Client: How does a nanobody grip a site that mixes greasy side chains with both kinds of charge?

Consultant: It has to cover the hydrophobic ones without burying a charge unpartnered. This target, a DUF4440 domain-containing protein from Acidobacteriota, poses that problem across helices, strands and loops. Every structure and binding effect here is a computed prediction, with nothing measured.

Client: These are the sequences, each numbered straight through, without antibody numbering.

Target: MRKRIASVCVLAVLLACRADNPEAQVRKAFEACRVAVEAGDATAAMAPLDPAFRGPEGMDRATARFFLMGTFRQGKVGVTEVRNEVAVQGSEAIQAVDLILTSHGGGLLPQDATQRSFRLTWRKRQGEWLLQSVQSL

Starting nanobody: QVQLQESGGGLVQAGGSLRLSCAASGSLLSNSIMGWYRQAPGKEREFVAAIRSSGSTRYADSVKGRFTISRDNAKNTVYLQMNSLKPEDTAVYYCAVLDILLDLPAYWGQGTQVTVSS

Predicted complex (target, then binder):
């Protein structure tokens, strides 16, 4: 009886640690954004952006939405991860990603893929990881 | 709504120069990335040059040292100075506004023809 109780407690702790891992939570939030971009779903792609979000060139949420809508009308966007590193400290996280971006059906051929590197800053608010900023590297 | 109007295309002899202009109008453009693409007969549209609102530039290898992109932020106008033109530069040149995050064209102009005779 003691062995079975101890095994259940250890398993529950291991599952809780994996389920509540802040790094895994940030990676899941990023993956949801990547999937939304590939689906051409601007609303879903925008969902994790903090109201005070700032991207490259002074981009805010309204600007991000405007350009996503324009790009999605040109064709399907492919997003392939080459590198994805996450470091979490408390309620903040820094993520470095290397991506290959492709477009189909628009003005570019798939062979015109673009490699981009970004630093993402996340902040946890009320149990949710929100994207605070994106910087081009 | 974004409207892009190219001008300055034409016929020029090899070794010559042309300056293309693209006037942009619409909302959310003052901090955009603007660029030039070209499409030669029977070929796919290809990247030529881009410029950020900061003035930072990027060029295709085939045009480096010969083409210069520049921008007048007050007029929302982008320019392409094309020097030492070659017959292989013959194409329709398109102005574009690029998605800053995706680095992909979001909006296109109508295009202007450039023809370089030998």
């Amino acid at each position: 009886m003691r062995k079975r109780i101890a095994s259940v407690c250890v398993l529950a702790v291991l599952l809780a640690c994996r389920a509540d891992n802040p790094e895994a939570q940030v990676r899941k939030a990023f993956e949801a954004c990547r999937v939304a971009v590939e689906a051409g779903d601007a609303t879903a792609a925008m969902a994790p952006l903090d109201p005070a979000f700032r991207g490259p060139e002074g981009m805010d949420r309204a600007t991000a939405r405007f350009f996503l809508m324009g790009t999605f009308r040109q064709g399907k966007v492919g997003v392939t991860e080459v590198r994805n590193e996450v470091a979490v400290q408390g309620s903040e996280a820094i993520q470095a990603v290397d991506l290959i971006l492709t477009s189909h059906g628009g003005g570019l051929l798939p062979q015109d893929a673009t490699q981009r590197s970004f630093r993402l800053t996340w902040r946890k608010r009320q149990g949710e990881w929100l994207l605070q900023s994106v910087q081009s590297l | 709504q974004v409207q892009l109007q190219e001008s300055g295309g034409g016929l020029v002899q090899a070794g010559g120069s042309l300056r293309l202009s693209c006037a942009a109008s619409g909302s959310l453009l003052s901090n955009s990335i603007m660029g030039w693409y070209r499409q030669a007969p029977g070929k796919e549209r290809e990247f030529v040059a881009a410029i950020r609102s900061s003035g930072s530039t990027r060029y295709a290898d085939s045009v480096k040292g010969r083409f210069t992109i520049s921008r007048d932020n007050a007029k929302n106008t982008v320019y392409l100075q094309m020097n030492s033109l070659k017959p292989e530069d013959t194409a329709v040149y398109y102005c574009a506004v690029l998605d800053i995050l995706l680095d992909l064209p979001a909006y296109w102009g109508q295009g202007t023809q450039v023809t370089v005779s030998s």

What does L102->K do in the nanobody's CDR3?

Consultant: L102 rests against the target's L68 and T71. With lysine, the nanobody is expected to be a weaker binder. No reliable pose emerges, perhaps because a charge suits that leucine neighbour poorly.

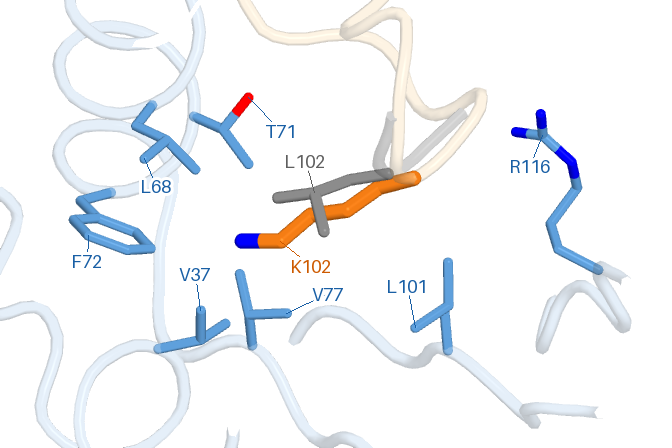
L102->K overlaid on the earlier pose near target L68 and T71, with old side chains gray, new ones orange and target residues blue. Throughout, dashed lines are the polar contacts of just the one model drawn; the description keeps to bonds found in a majority of the models.

Client: And D99->E with A106->F, both in CDR3?

Consultant: D99 touches target F67 and hydrogen-bonds to T71; A106 lies on target G70, its backbone bonding to Q74. Expect a weaker binder. Its placement is uncertain, and although either larger side chain might crowd the helix, neither can be singled out.

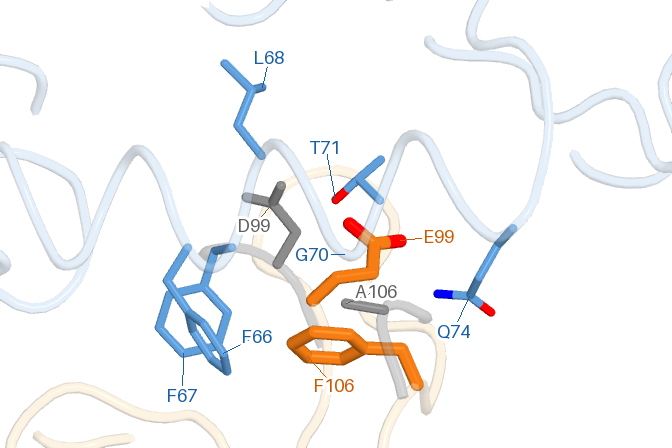
D99->E and A106->F beside target F67, G70, T71 and Q74.

Client: What about L102->Y?

Consultant: This replaces the same leucine on target L68 and T71, and the prediction is again a weaker binder, without a dependable pose. Taken with lysine, that suggests a preference for a compact nonpolar side chain.

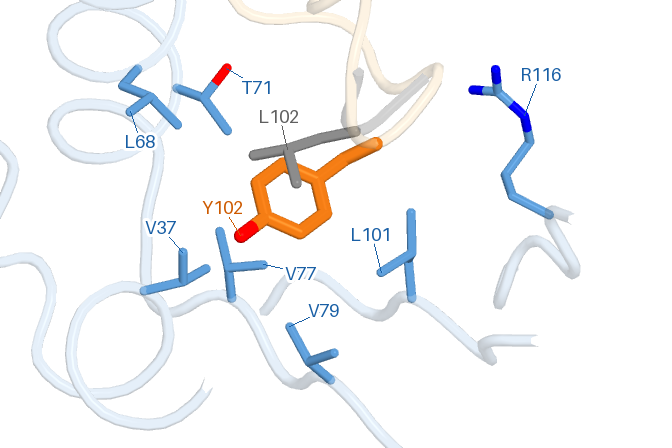
L102->Y overlaid on the earlier pose near target L68, T71 and V77.

Client: Next door, D103->G?

Consultant: D103 leans on target T114 and R116. This mutant is expected to be a much stronger binder and becomes the incumbent. Glycine only grazes target L109 and R116, but the backbone of binder L102 now hydrogen-bonds to R116, and framework F47 meets target P110. Glycine's flexibility probably lets the loop settle better.

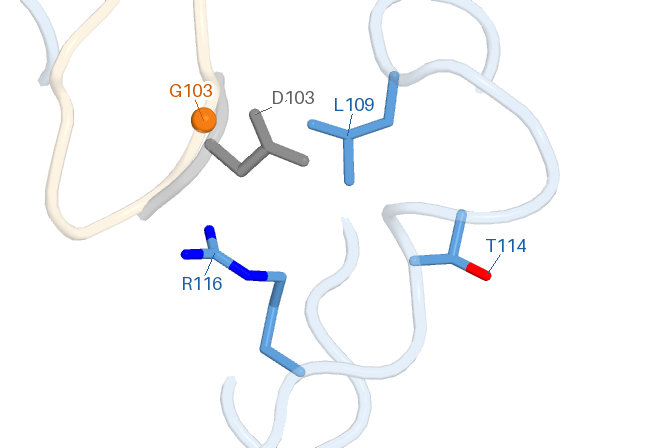
D103->G near target L109, T114 and R116.

Client: Suppose CDR3 then takes L98->K and A106->L?

Consultant: L98 hardly reaches target F67, while A106 sits on G70 with its backbone bond to Q74. Predicted binding is about the same, so the incumbent stays. Lysine remains peripheral, and leucine adds packing on Q74. The pose shifts, gaining contacts with target E57 but losing those with P110 and between binder D99 and F67, changes that may cancel.

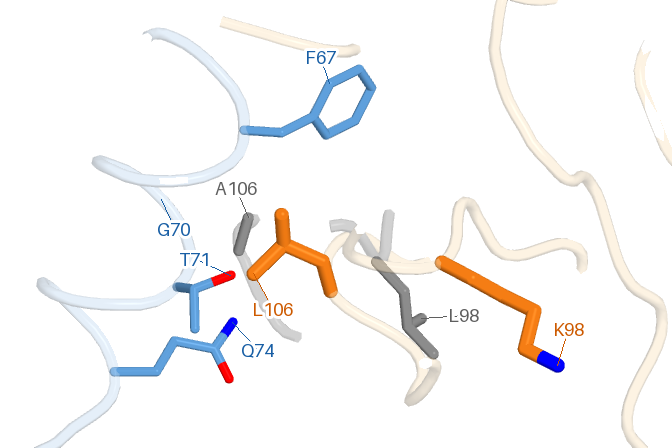
L98->K and A106->L near target F67, G70 and Q74.

Client: How about L28->I in CDR1?

Consultant: L28 covers target T63 and F66. The mutant is expected to be neither a stronger nor a weaker binder, and is not kept. Isoleucine holds F66 but gives up T63, while binder F47 gains a backbone bond to target G107. This spot seems to tolerate either shape.

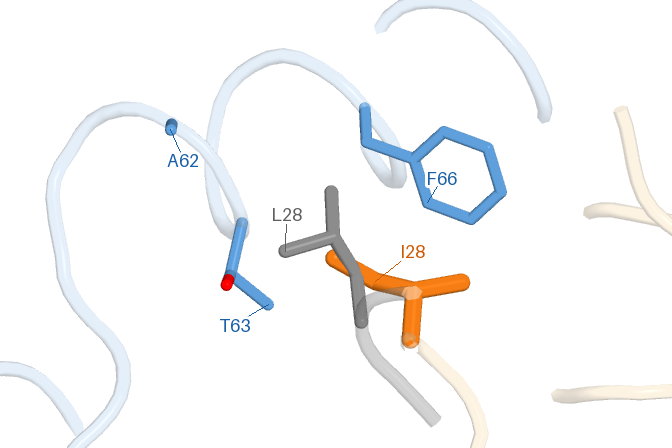
L28->I beside target T63 and F66.

Client: Back in CDR3, L104->Q?

Consultant: L104 nestles among target T71, V77 and L109. A far weaker binder is expected, with no convincing pose. Glutamine's amide would probably shed water there without finding enough hydrogen-bond partners.

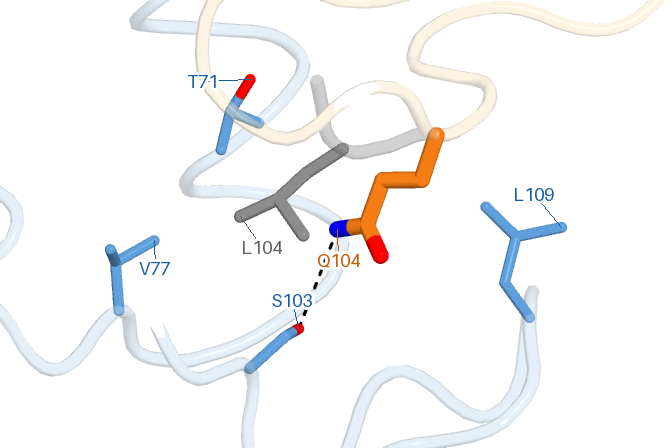
L104->Q among target T71, V77 and L109.

Client: What if N31->H in CDR1 accompanies G103->F?

Consultant: N31 hydrogen-bonds to the backbone of target E57, and G103 brushes L109 and R116. Together the mutations are expected to make a much weaker binder. It docks differently, with histidine bonding to target Q74 and phenylalanine on M59, A64 and L68. The ring may favor that greasy patch at the original arrangement's expense, but either mutation could be responsible.

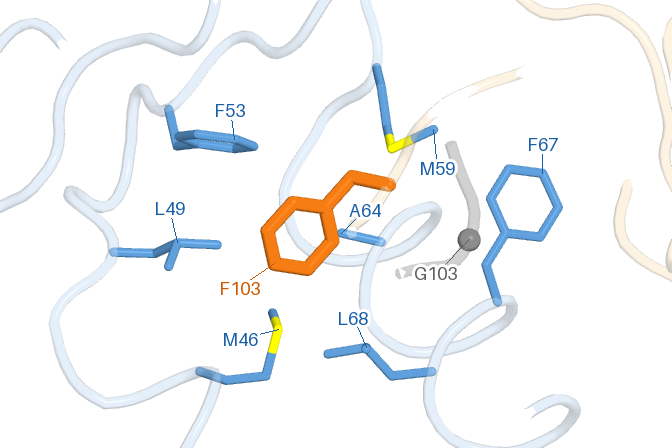
G103->F near target M59, A64 and L68, with the old binder overlaid on the new pose.

Client: And L101->I with L102->P, in CDR3?

Consultant: Binder L101 contacts target P56, M59 and V134, while L102 contacts target L68 and the target's own L101. Both backbones bond to target R116. The pair is predicted to give a far weaker binder, with no trustworthy pose. Proline's rigidity or isoleucine's branching could distort this stretch; their effects cannot be separated.

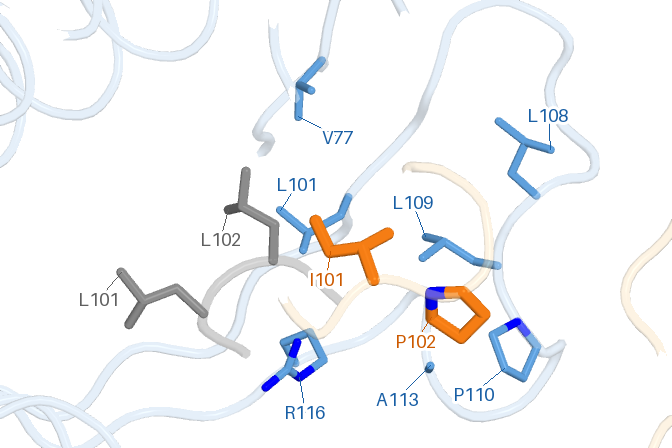
L101->I and L102->P overlaid on the earlier pose near target V77, L101 and R116.

Client: What happens with D99->F and G103->E?

Consultant: In the incumbent, D99 touches target F67, and G103 only skims L109 and R116. This one is expected to be a stronger binder, and takes over as incumbent, carrying both mutations forward. F99 spreads across target M59, A64, F67 and L68, and E103 forms a salt bridge with R116, although binder L102 loses its L68 contact and R116 bond. The ring plausibly suits that hydrophobic patch, and glutamate may reach arginine more comfortably than the original aspartate did. Neither mutation earns the credit alone.

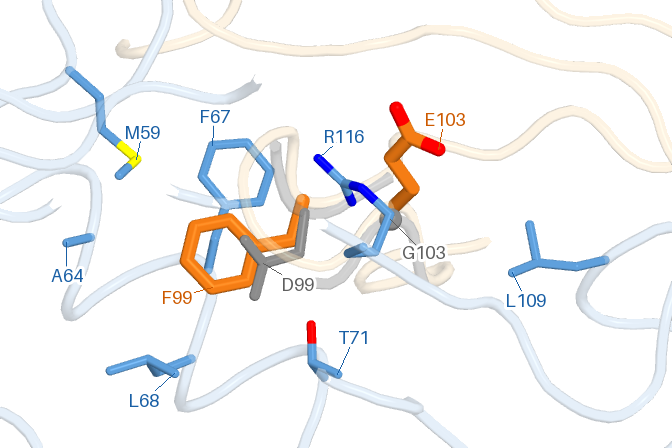
D99->F and G103->E with target M59, A64, F67, L68 and R116.

Client: From there, L104->F?

Consultant: L104 now sits against target T71, V77, L108 and L109. Phenylalanine is expected to yield a much weaker binder. It makes no consistent target contact, and binder N31 and F99 lose their contacts with target E57 and A64, respectively. Given the glutamine result, this niche apparently selects for shape as well as greasiness.

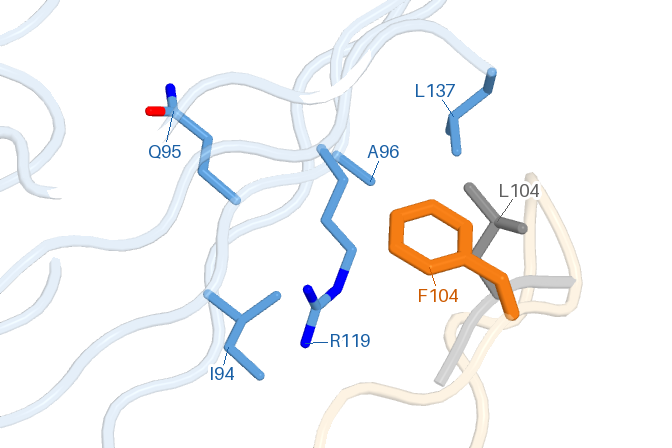
L104->F near target I94, A96 and L137, with the old binder overlaid on the new pose.

Client: What about L101->N in the nanobody?

Consultant: That leucine packs against target P56, M59, F118 and V134, with its backbone bonded to R116. Expect a far weaker binder, for which no pose is credible. A short polar amide likely cannot replace leucine in such nonpolar surroundings.

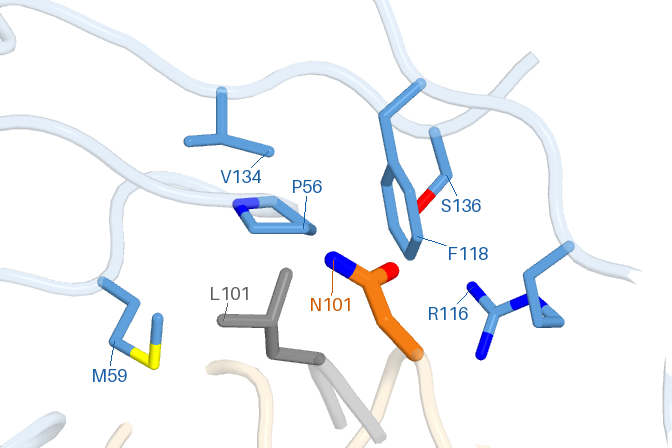
L101->N overlaid on the earlier pose near target P56, M59, F118 and V134.

Client: And Y107->L, at the end of CDR3?

Consultant: Y107 lies along target F66, F67 and G70 and hydrogen-bonds to the F66 backbone. The expectation is a much weaker binder. Its position is unresolved, but leucine has neither the ring nor the hydroxyl, and either loss could matter.

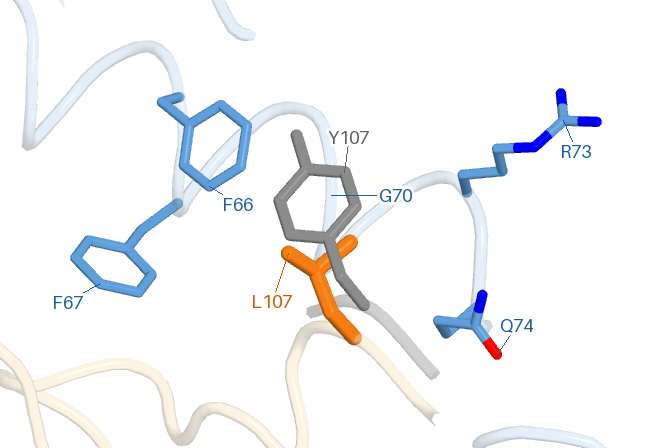
Y107->L beside target F66, F67 and G70.

Client: How does S32->N in CDR1 fare alongside L104->F?

Consultant: S32 scarcely touches target F67, and L104 contacts T71, V77, L108 and L109. The combination is expected to be a far weaker binder, and finds no reliable pose. L104->F alone is already very costly in the predictions, so this says little about asparagine.

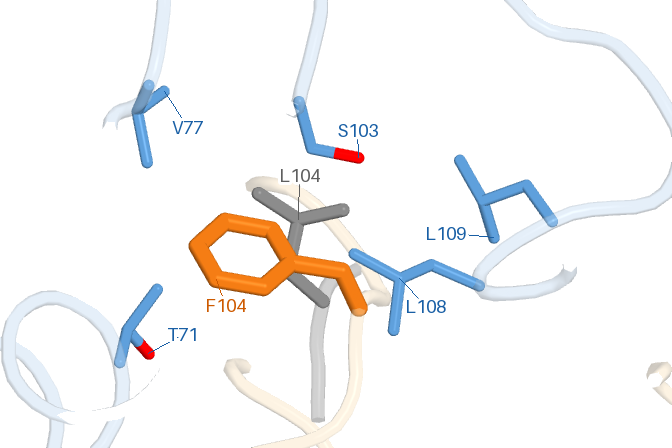
L104->F overlaid on the earlier pose among target T71, V77, L108 and L109.

Client: And A106->V?

Consultant: A106 rests on target F67 and G70, its backbone bonded to Q74. Valine is predicted to make a weaker binder. It keeps those contacts and adds T71, but binder F47 and Y107 lose their hydrogen bonds to the target backbone, and L104 leaves target L108. Since leucine is tolerated in a paired mutant, branching close to the backbone may be the trouble.

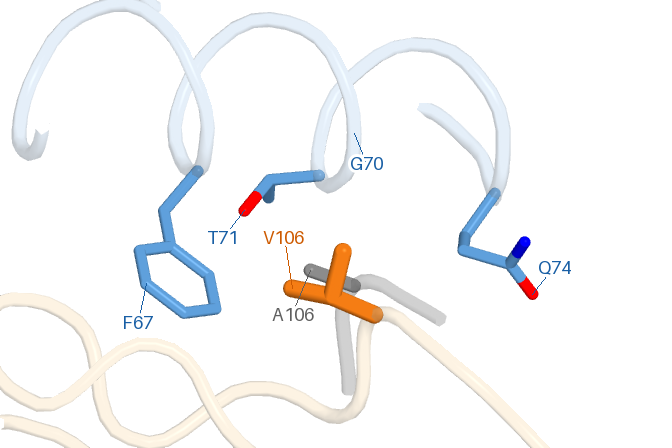
A106->V beside target F67, G70, T71 and Q74.

Client: Which design comes out best?

Consultant: The one with D99->F and D103->E, reached by way of glycine. It is expected to be a much stronger binder than the start, with moderate confidence in its modelled interface.

Final nanobody: QVQLQESGGGLVQAGGSLRLSCAASGSLLSNSIMGWYRQAPGKEREFVAAIRSSGSTRYADSVKGRFTISRDNAKNTVYLQMNSLKPEDTAVYYCAVLFILLELPAYWGQGTQVTVSS

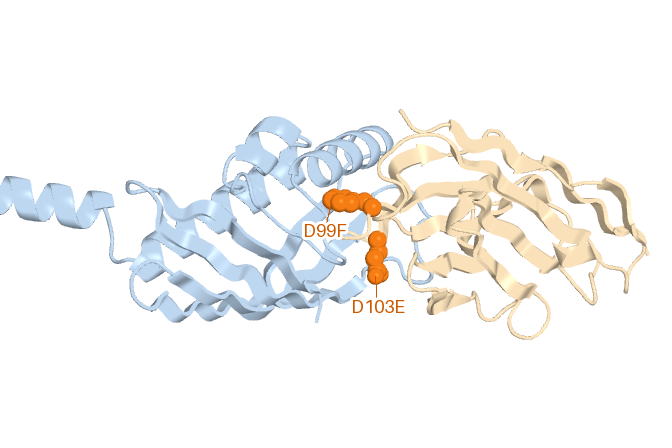
The final complex, with the target pale blue, the binder pale orange and changed side chains as orange spheres.

Client: So what does this target want?

Consultant: The predictions favor a largely hydrophobic CDR3: leucine at 101 against target P56, M59, F118 and V134, leucine at 104 against V77, L108 and L109, and tyrosine at 107 along F66 and F67. They also favor, as a pair, phenylalanine at 99 on the patch around target L68 and glutamate at 103 facing R116. Binder R52 and S53 supply polar partners for target E57 but go untested. Leucine at 102 and alanine at 106 are worth keeping. The predictions argue against amides at 101 or 104, lysine at 102, rings at 102 or 104, valine at 106 and leucine at 107.